# Designing a minibinder for SEC22a

The target is the vesicle-trafficking protein SEC22a: MSMILSASVIRVRDGLPLSASTDNEQGTGVQECRKYFKMLSRKLAQFPDRCTLKSGHYNINFISSLGVSYMMLCTENYPNVLAFSFLDELQKEFITTYNMMKTNTAVRPYCFIEFDNFIQRTKQRYNNPRSLSTKINLSDMQTEIKLRPPYQISMCELGSANGVTSAFSVDYKGAGKISSGEFWISVTLF

The starting binder has 66 residues: NSEEEEHMALFLIKNIDRAKKEGLKSFEIRFGSKKELKEFKDFIENSDRWNYYLLETKGKTLIIEI

Co-folded model of the target and the binder:
Amino acid sequence: MSMILSASVIRVRDGLPLSASTDNEQGTGVQECRKYFKMLSRKLAQFPDRCTLKSGHYNINFISSLGVSYMMLCTENYPNVLAFSFLDELQKEFITTYNMMKTNTAVRPYCFIEFDNFIQRTKQRYNNPRSLSTKINLSDMQTEIKLRPPYQISMCELGSANGVTSAFSVDYKGAGKISSGEFWISVTLF
Amino acid sequence: NSEEEEHMALFLIKNIDRAKKEGLKSFEIRFGSKKELKEFKDFIENSDRWNYYLLETKGKTLIIEI
Repeated sequence: MSMILSASVIRVRDGLPLSASTDNEQGTGVQECRKYFKMLSRKLAQFPDRCTLKSGHYNINFISSLGVSYMMLCTENYPNVLAFSFLDELQKEFITTYNMMKTNTAVRPYCFIEFDNFIQRTKQRYNNPRSLSTKINLSDMQTEIKLRPPYQISMCELGSANGVTSAFSVDYKGAGKISSGEFWISVTLF
Repeated sequence: NSEEEEHMALFLIKNIDRAKKEGLKSFEIRFGSKKELKEFKDFIENSDRWNYYLLETKGKTLIIEI
């Protein structure tokens, strides 16, 4: 089925999610794309302001402006014109509603709670052909995409092979379990 | 308001705080079973506070990038 699965507003400099829609889709392959969505969110500053990543049966599209990015996950057959029209609508509403001071000083993830509702309603409109009027200015967006096509991100540019972690490891103990031998407790010291 | 969810949250908070204090970008949690791992992973993914962290699974080990 051709549809938008989820969308987020993300701060470019550090990848902090500012706002997001719900994501109801479960399926094979979609979890891998959700991982790429998170990876892209952490690397937005390295990419142009209009991008697409294709992965399996899904696409991730984003636009960035003034330190904020608008990113969406959709099925591979969702029309590009609609995808970027959707992102453009999110950008227009976000910049009209919030000043840069609020976005620059945000600390908590998903703190633009009221905008979550706007993303969700807009996603529902773009996923419903009856609600999505032919009055959307598709010819302007189609022209924009022709003149400024989105940059196609390759997996090489996205993937980092340096997954070496200078990490610690701990054993999980479930609720109600009693253990005097938790090794991570013994290493917390001086 | 589940006892198990509160326990998972406290366990997660403690280890995130440790990783941040030590300047680490990630840590691992080893589980006794894949079922426990899945429950913990689902807990993180359904939480607004932590669902944006990158998760990897390796056997019965969950790797969390913060």

All structures and binding outcomes here are computed predictions, and none has been checked by experiment.

## Round 1

The starting binder, our first template, is altered by F27->W and L54->Q. Its predicted grip is thereby greatly loosened.

In the template, F27 on the first strand rests against target F168, and L54 on the second against target K35 and M39. The variant has no reliable pose. Extra bulk at 27 or lost hydrophobic packing at 54 could be responsible.

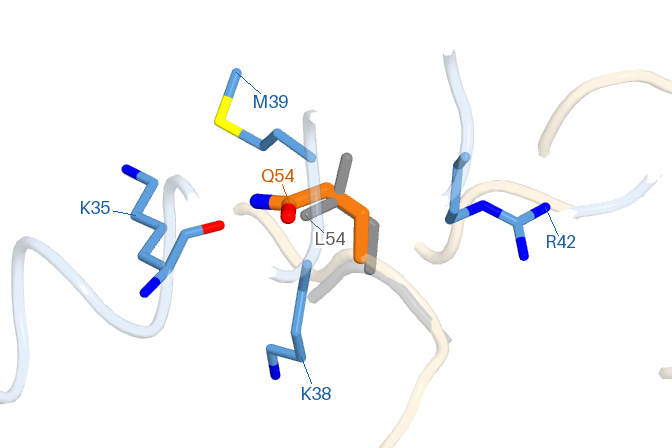
L54->Q near target K35, K38, M39 and R42, with the old side chain gray, the new one orange and target residues blue. The close-ups each come from a single predicted structure, whose polar contacts are dashed; some don't hold up in repeat predictions, and the text doesn't count them.

## Round 2

With E28->D and Y52->M, predicted affinity declines from the template.

Binder E28 pairs its backbone with target F168 and V170 and touches S169, while loop residue Y52 lies against target P17 and P109. Both replacements are smaller, but without a dependable pose neither can be singled out.

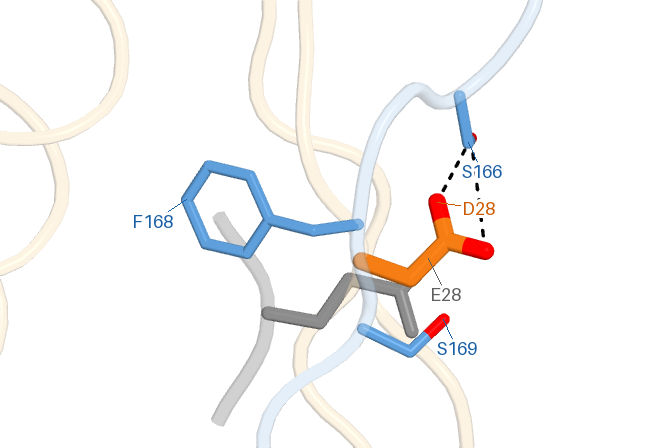
E28->D beside target S166, F168 and S169.

## Round 3

The predicted outcome of E28->L and R49->D is a large improvement in target engagement.

Binder L28 keeps the same backbone pairing and S169 contact. Loop position 49 only grazes target P109, before and after, and binder R30 stops packing against target D171. These contacts do not explain the gain, though leucine's preference for strands may help. Both replacements enter the template.

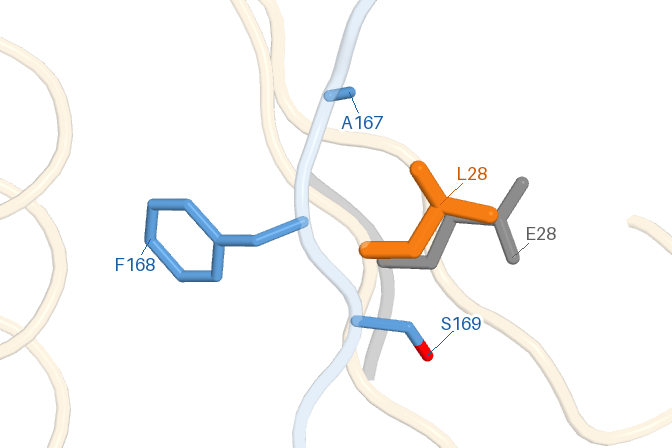
E28->L beside target A167, F168 and S169.

## Round 4

The E22->D, D48->R variant looks like an improvement in predicted binding.

Position 22, on the first helix, goes from brushing target F168 to having no lasting contact. In the loop, D48 hardly reaches target P109 and Y110, whereas R48 packs against Y110 and forms a salt bridge with target D116. The backbone of binder Y52 also gains a hydrogen bond to target R42. The new charge pairing is a plausible cause, though it is not tested alone. Both replacements are carried forward.

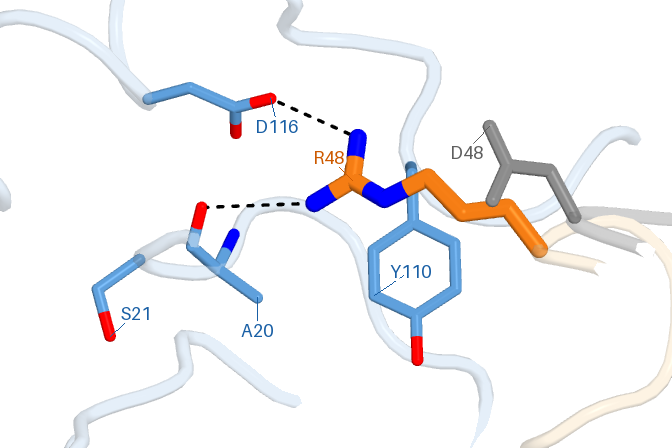
D48->R among target A20, S21, Y110 and D116.

## Round 5

The binder is altered by L28->D. Its predicted grip stays about as it was.

The backbone pairing survives. D28 gains a hydrogen bond to target S169, while binder R30 loses its own and packs against target D171 again, so the exchange may cancel out. Leucine is apparently not essential here, but the template keeps it.

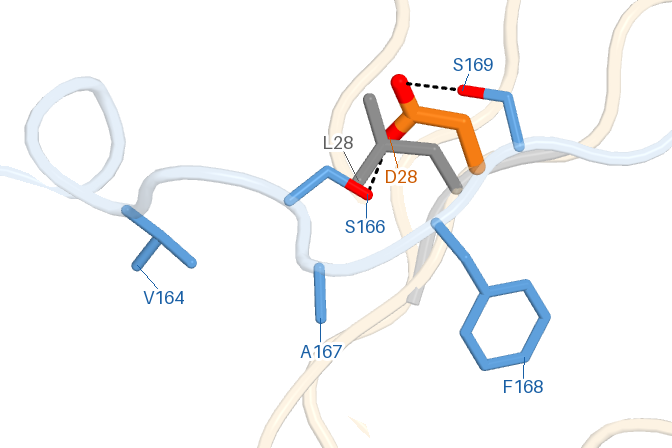
L28->D with target V164 and S166 through S169.

## Round 6

For L28->I with F31->W, computed affinity falls below the template's.

Binder I28 keeps the strand pairing and adds contact with target I185 and V187. In the following loop, W31 leans on target Y172 as F31 does. The contacts do not account for the decline, and added packing is no guarantee of a better design. The template stands.

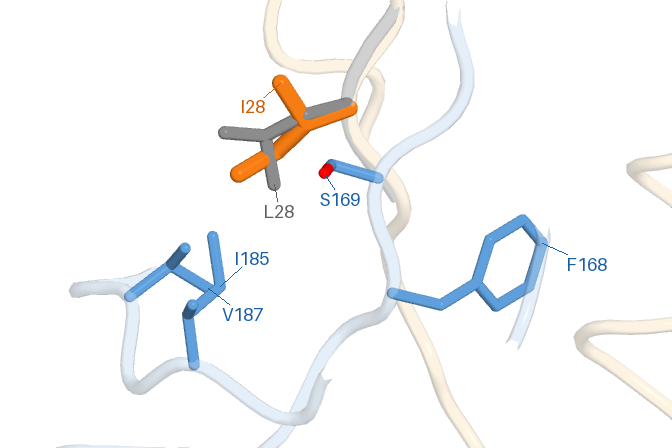
L28->I near target F168, S169, I185 and V187, with the old binder laid onto the new pose.

## Round 7

The outcome of Y52->M and K58->Q is essentially no change in predicted engagement.

Binder M52 loses target L16 but retains P17, P109 and the backbone bond to R42. Position 58, on the second strand, has no lasting contact either way. Elsewhere, binder R18 gains a salt bridge to target E182, and binder D22 and L24 reach target W184. Methionine seems an adequate hydrophobic substitute on this template, but neither replacement is kept.

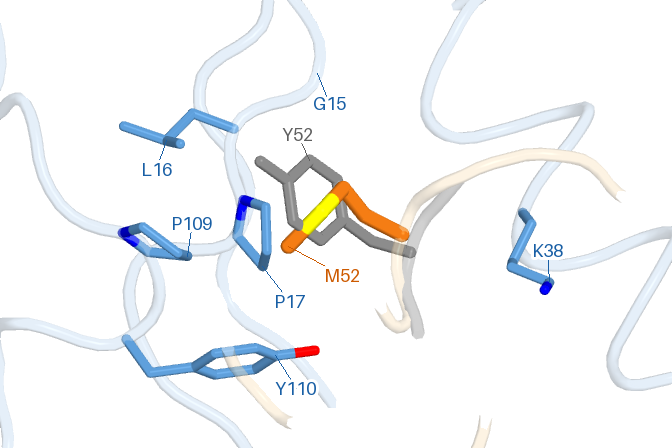
Y52->M among target G15, L16, P17, K38, P109 and Y110.

## Round 8

The E65->Q variant looks like a step forward in modelled binding.

On the third strand, E65 offers only a backbone hydrogen bond to target R42. Q65 keeps it, packs against target R42 and L189, and hydrogen-bonds to the backbone of target F190. An amide can donate a hydrogen bond where a carboxylate cannot, which may explain the gain.

Farther away, binder H7 shifts its hydrogen bond from the target K173 backbone to Y172, and binder R18 and D22 engage target E182 and W184, respectively. Q65 joins the template.

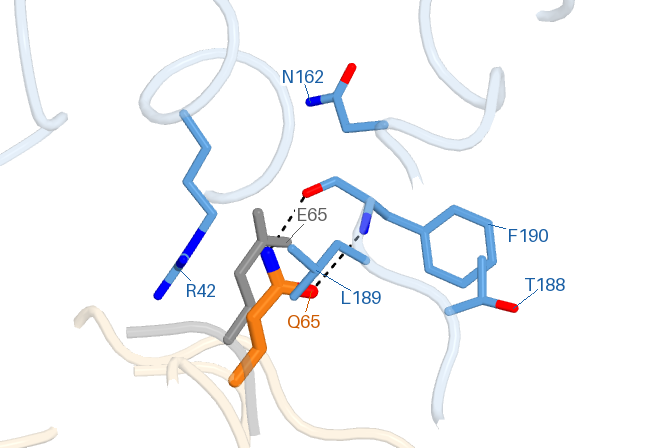
E65->Q near target R42, N162, T188, L189 and F190.

## Round 9

The binder is altered by L28->M and R48->W. Its predicted grip is thereby much weakened.

Binder M28 preserves the strand pairing but loses a contact that L28 now makes with target I185. W48 still touches target Y110 but gives up arginine's salt bridge to D116 and hydrogen bond to the A20 backbone. Round 8's more distant gains also vanish, despite new contacts from binder M8 to target Y172 and binder D49 to target R108. Since position 28 tolerates aspartate, suspicion falls mainly on W48. Neither replacement is kept.

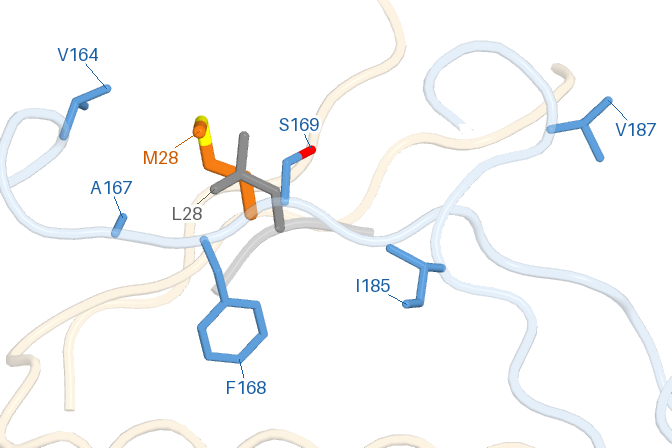
L28->M near target V164, A167, F168, S169, I185 and V187.

## Round 10

With F27->V and Y52->E, predicted affinity drops far below the template's.

No trustworthy pose emerges. Valine offers target F168 less surface than phenylalanine, and glutamate would put a charge against nonpolar target L16, P17 and P109. Either could be costly.

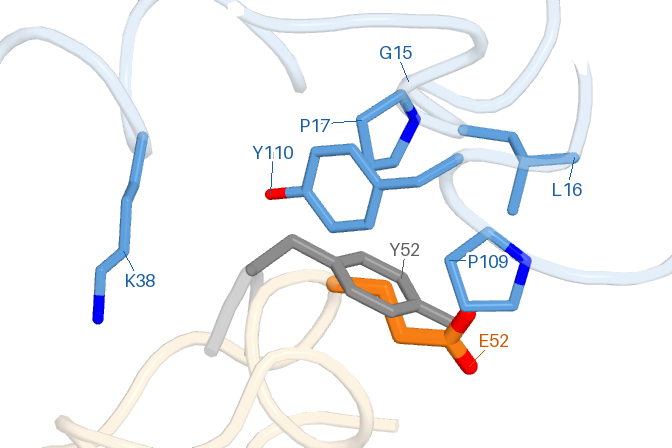
Y52->E, laid onto the template's pose, near target G15, L16, P17, K38, P109 and Y110.

## Round 11

The predicted outcome of Y52->K is a large loss of engagement.

Again the pose is uncertain, but this time the replacement is isolated. Tyrosine and methionine serve against target L16, P17 and P109, whereas both variants charged at 52 fare badly. We infer that this patch prefers an uncharged, largely hydrophobic partner.

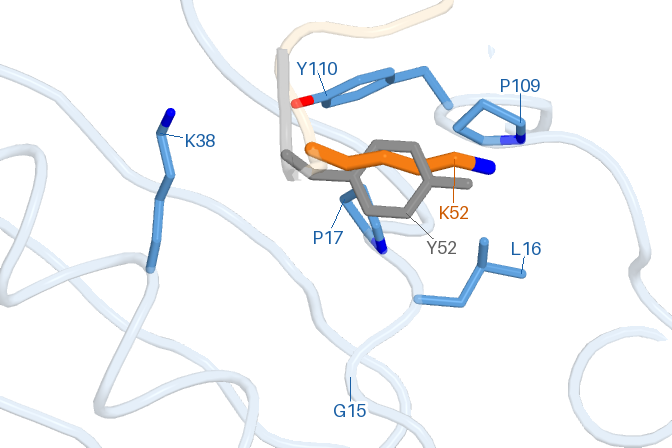
Y52->K, laid onto the template's pose, near target G15, L16, P17, K38, P109 and Y110.

## Round 12

The F40->Y, I66->L variant looks like a wash for predicted binding.

On the second helix, Y40 meets target Y172 as F40 does. Terminal L66 keeps its backbone bond to target R42, which needs no particular side chain. Binder D22 and L54 lose their respective packing with target W184 and R42, at no evident cost. The template is unchanged.

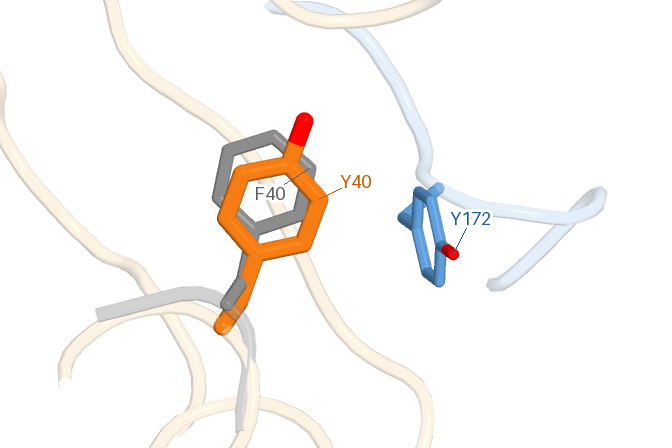
F40->Y beside target Y172.

## Round 13

The binder is altered by R30->A. Its modelled grip is thereby loosened sharply.

Binder A30, on the first strand, still pairs with the backbone of target V170 and Y172, but the salt bridge to D171 is gone. Binder R18, K25 and N51 also lose contacts with target E182, L189 and Y110, respectively. Arginine's charge and reach may steady the whole interface, so R30 stays.

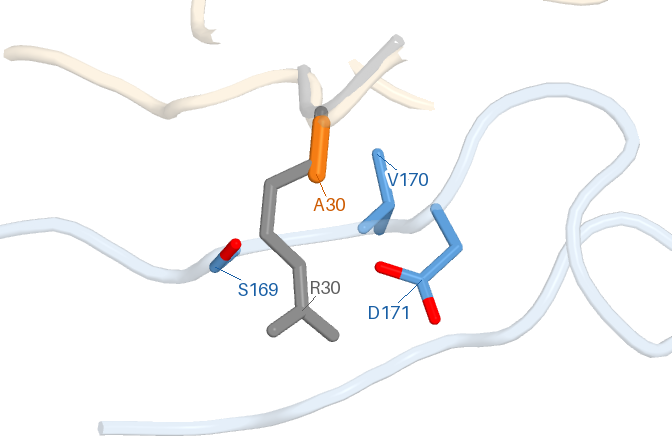
R30->A beside target S169, V170 and D171.

## Round 14

For R30->V with N51->Q, computed affinity declines steeply from the template.

The variant cannot be placed with confidence. Valine suits strands but, like alanine, cannot form a salt bridge with target D171. Loop residue N51 hydrogen-bonds to target Y110 and, through its backbone, K38. Glutamine might disturb this fit, but losing arginine could be explanation enough.

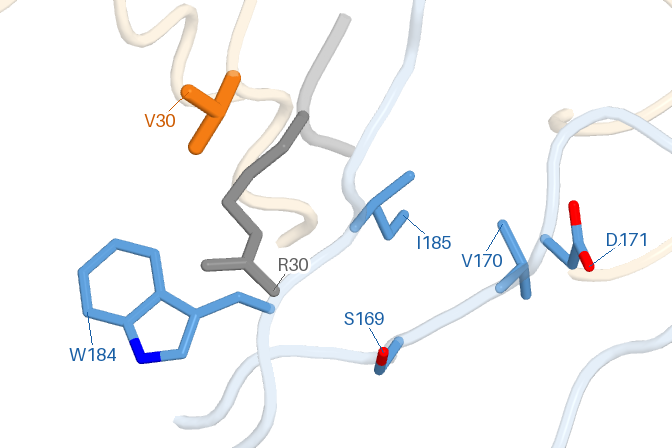
R30->V near target S169, V170, D171, W184 and I185.

## Round 15

The outcome of R48->F is a large loss in predicted engagement.

No convincing pose remains. Phenylalanine might pack against target Y110, but it cannot replace arginine's bonds to target D116 and A20. Together with the aspartate and tryptophan variants, this suggests that the site needs a positively charged hydrogen-bond donor.

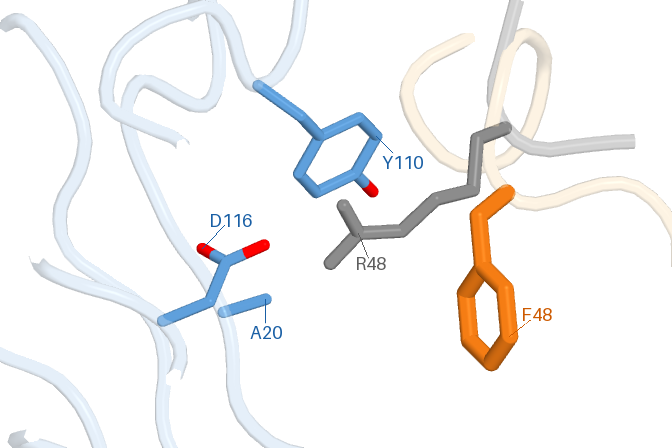
R48->F, laid onto the template's pose, near target A20, Y110 and D116.

## What the target wants

The best design is the round 8 template, carrying E22->D, E28->L, D48->R, R49->D and E65->Q. It is predicted to bind far better than the start, with a confidently modelled interface.

Its sequence is: NSEEEEHMALFLIKNIDRAKKDGLKSFLIRFGSKKELKEFKDFIENSRDWNYYLLETKGKTLIIQI

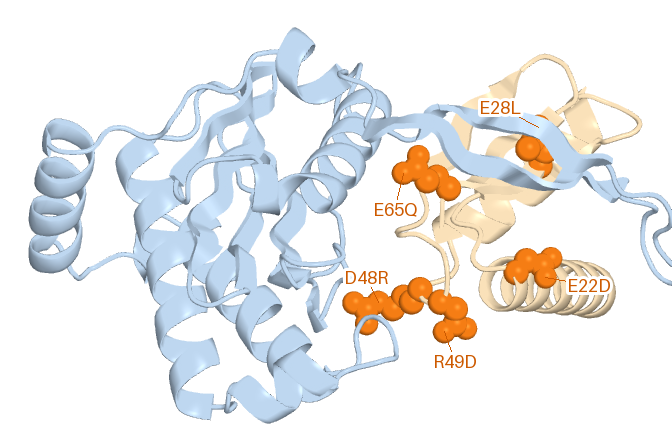
The final complex, with the target pale blue, the binder pale orange and side chains that differ from the start as orange spheres.

The predictions favor a binder strand paired through positions 28 and 30 with target F168, V170 and Y172. Around it, hydrophobic binder residues F11, L24, F27, I29, F31 and F40 cover these target side chains. Position 28 accepts leucine or aspartate, and 40 appears to accept tyrosine. At a second patch, binder N51 meets target Y110 and L54 meets target M39. Keeping F27, F31, N51 and L54 is prudent, although their replacements are only tested in pairs.

The clearest predicted preferences are arginine at binder 30 for target D171, arginine at 48 for target D116 and A20, tyrosine or methionine at 52 for the target prolines, and glutamine at 65 for target L189 and F190. The predictions argue against putting a charge at 52 or trading either arginine for a nonpolar side chain.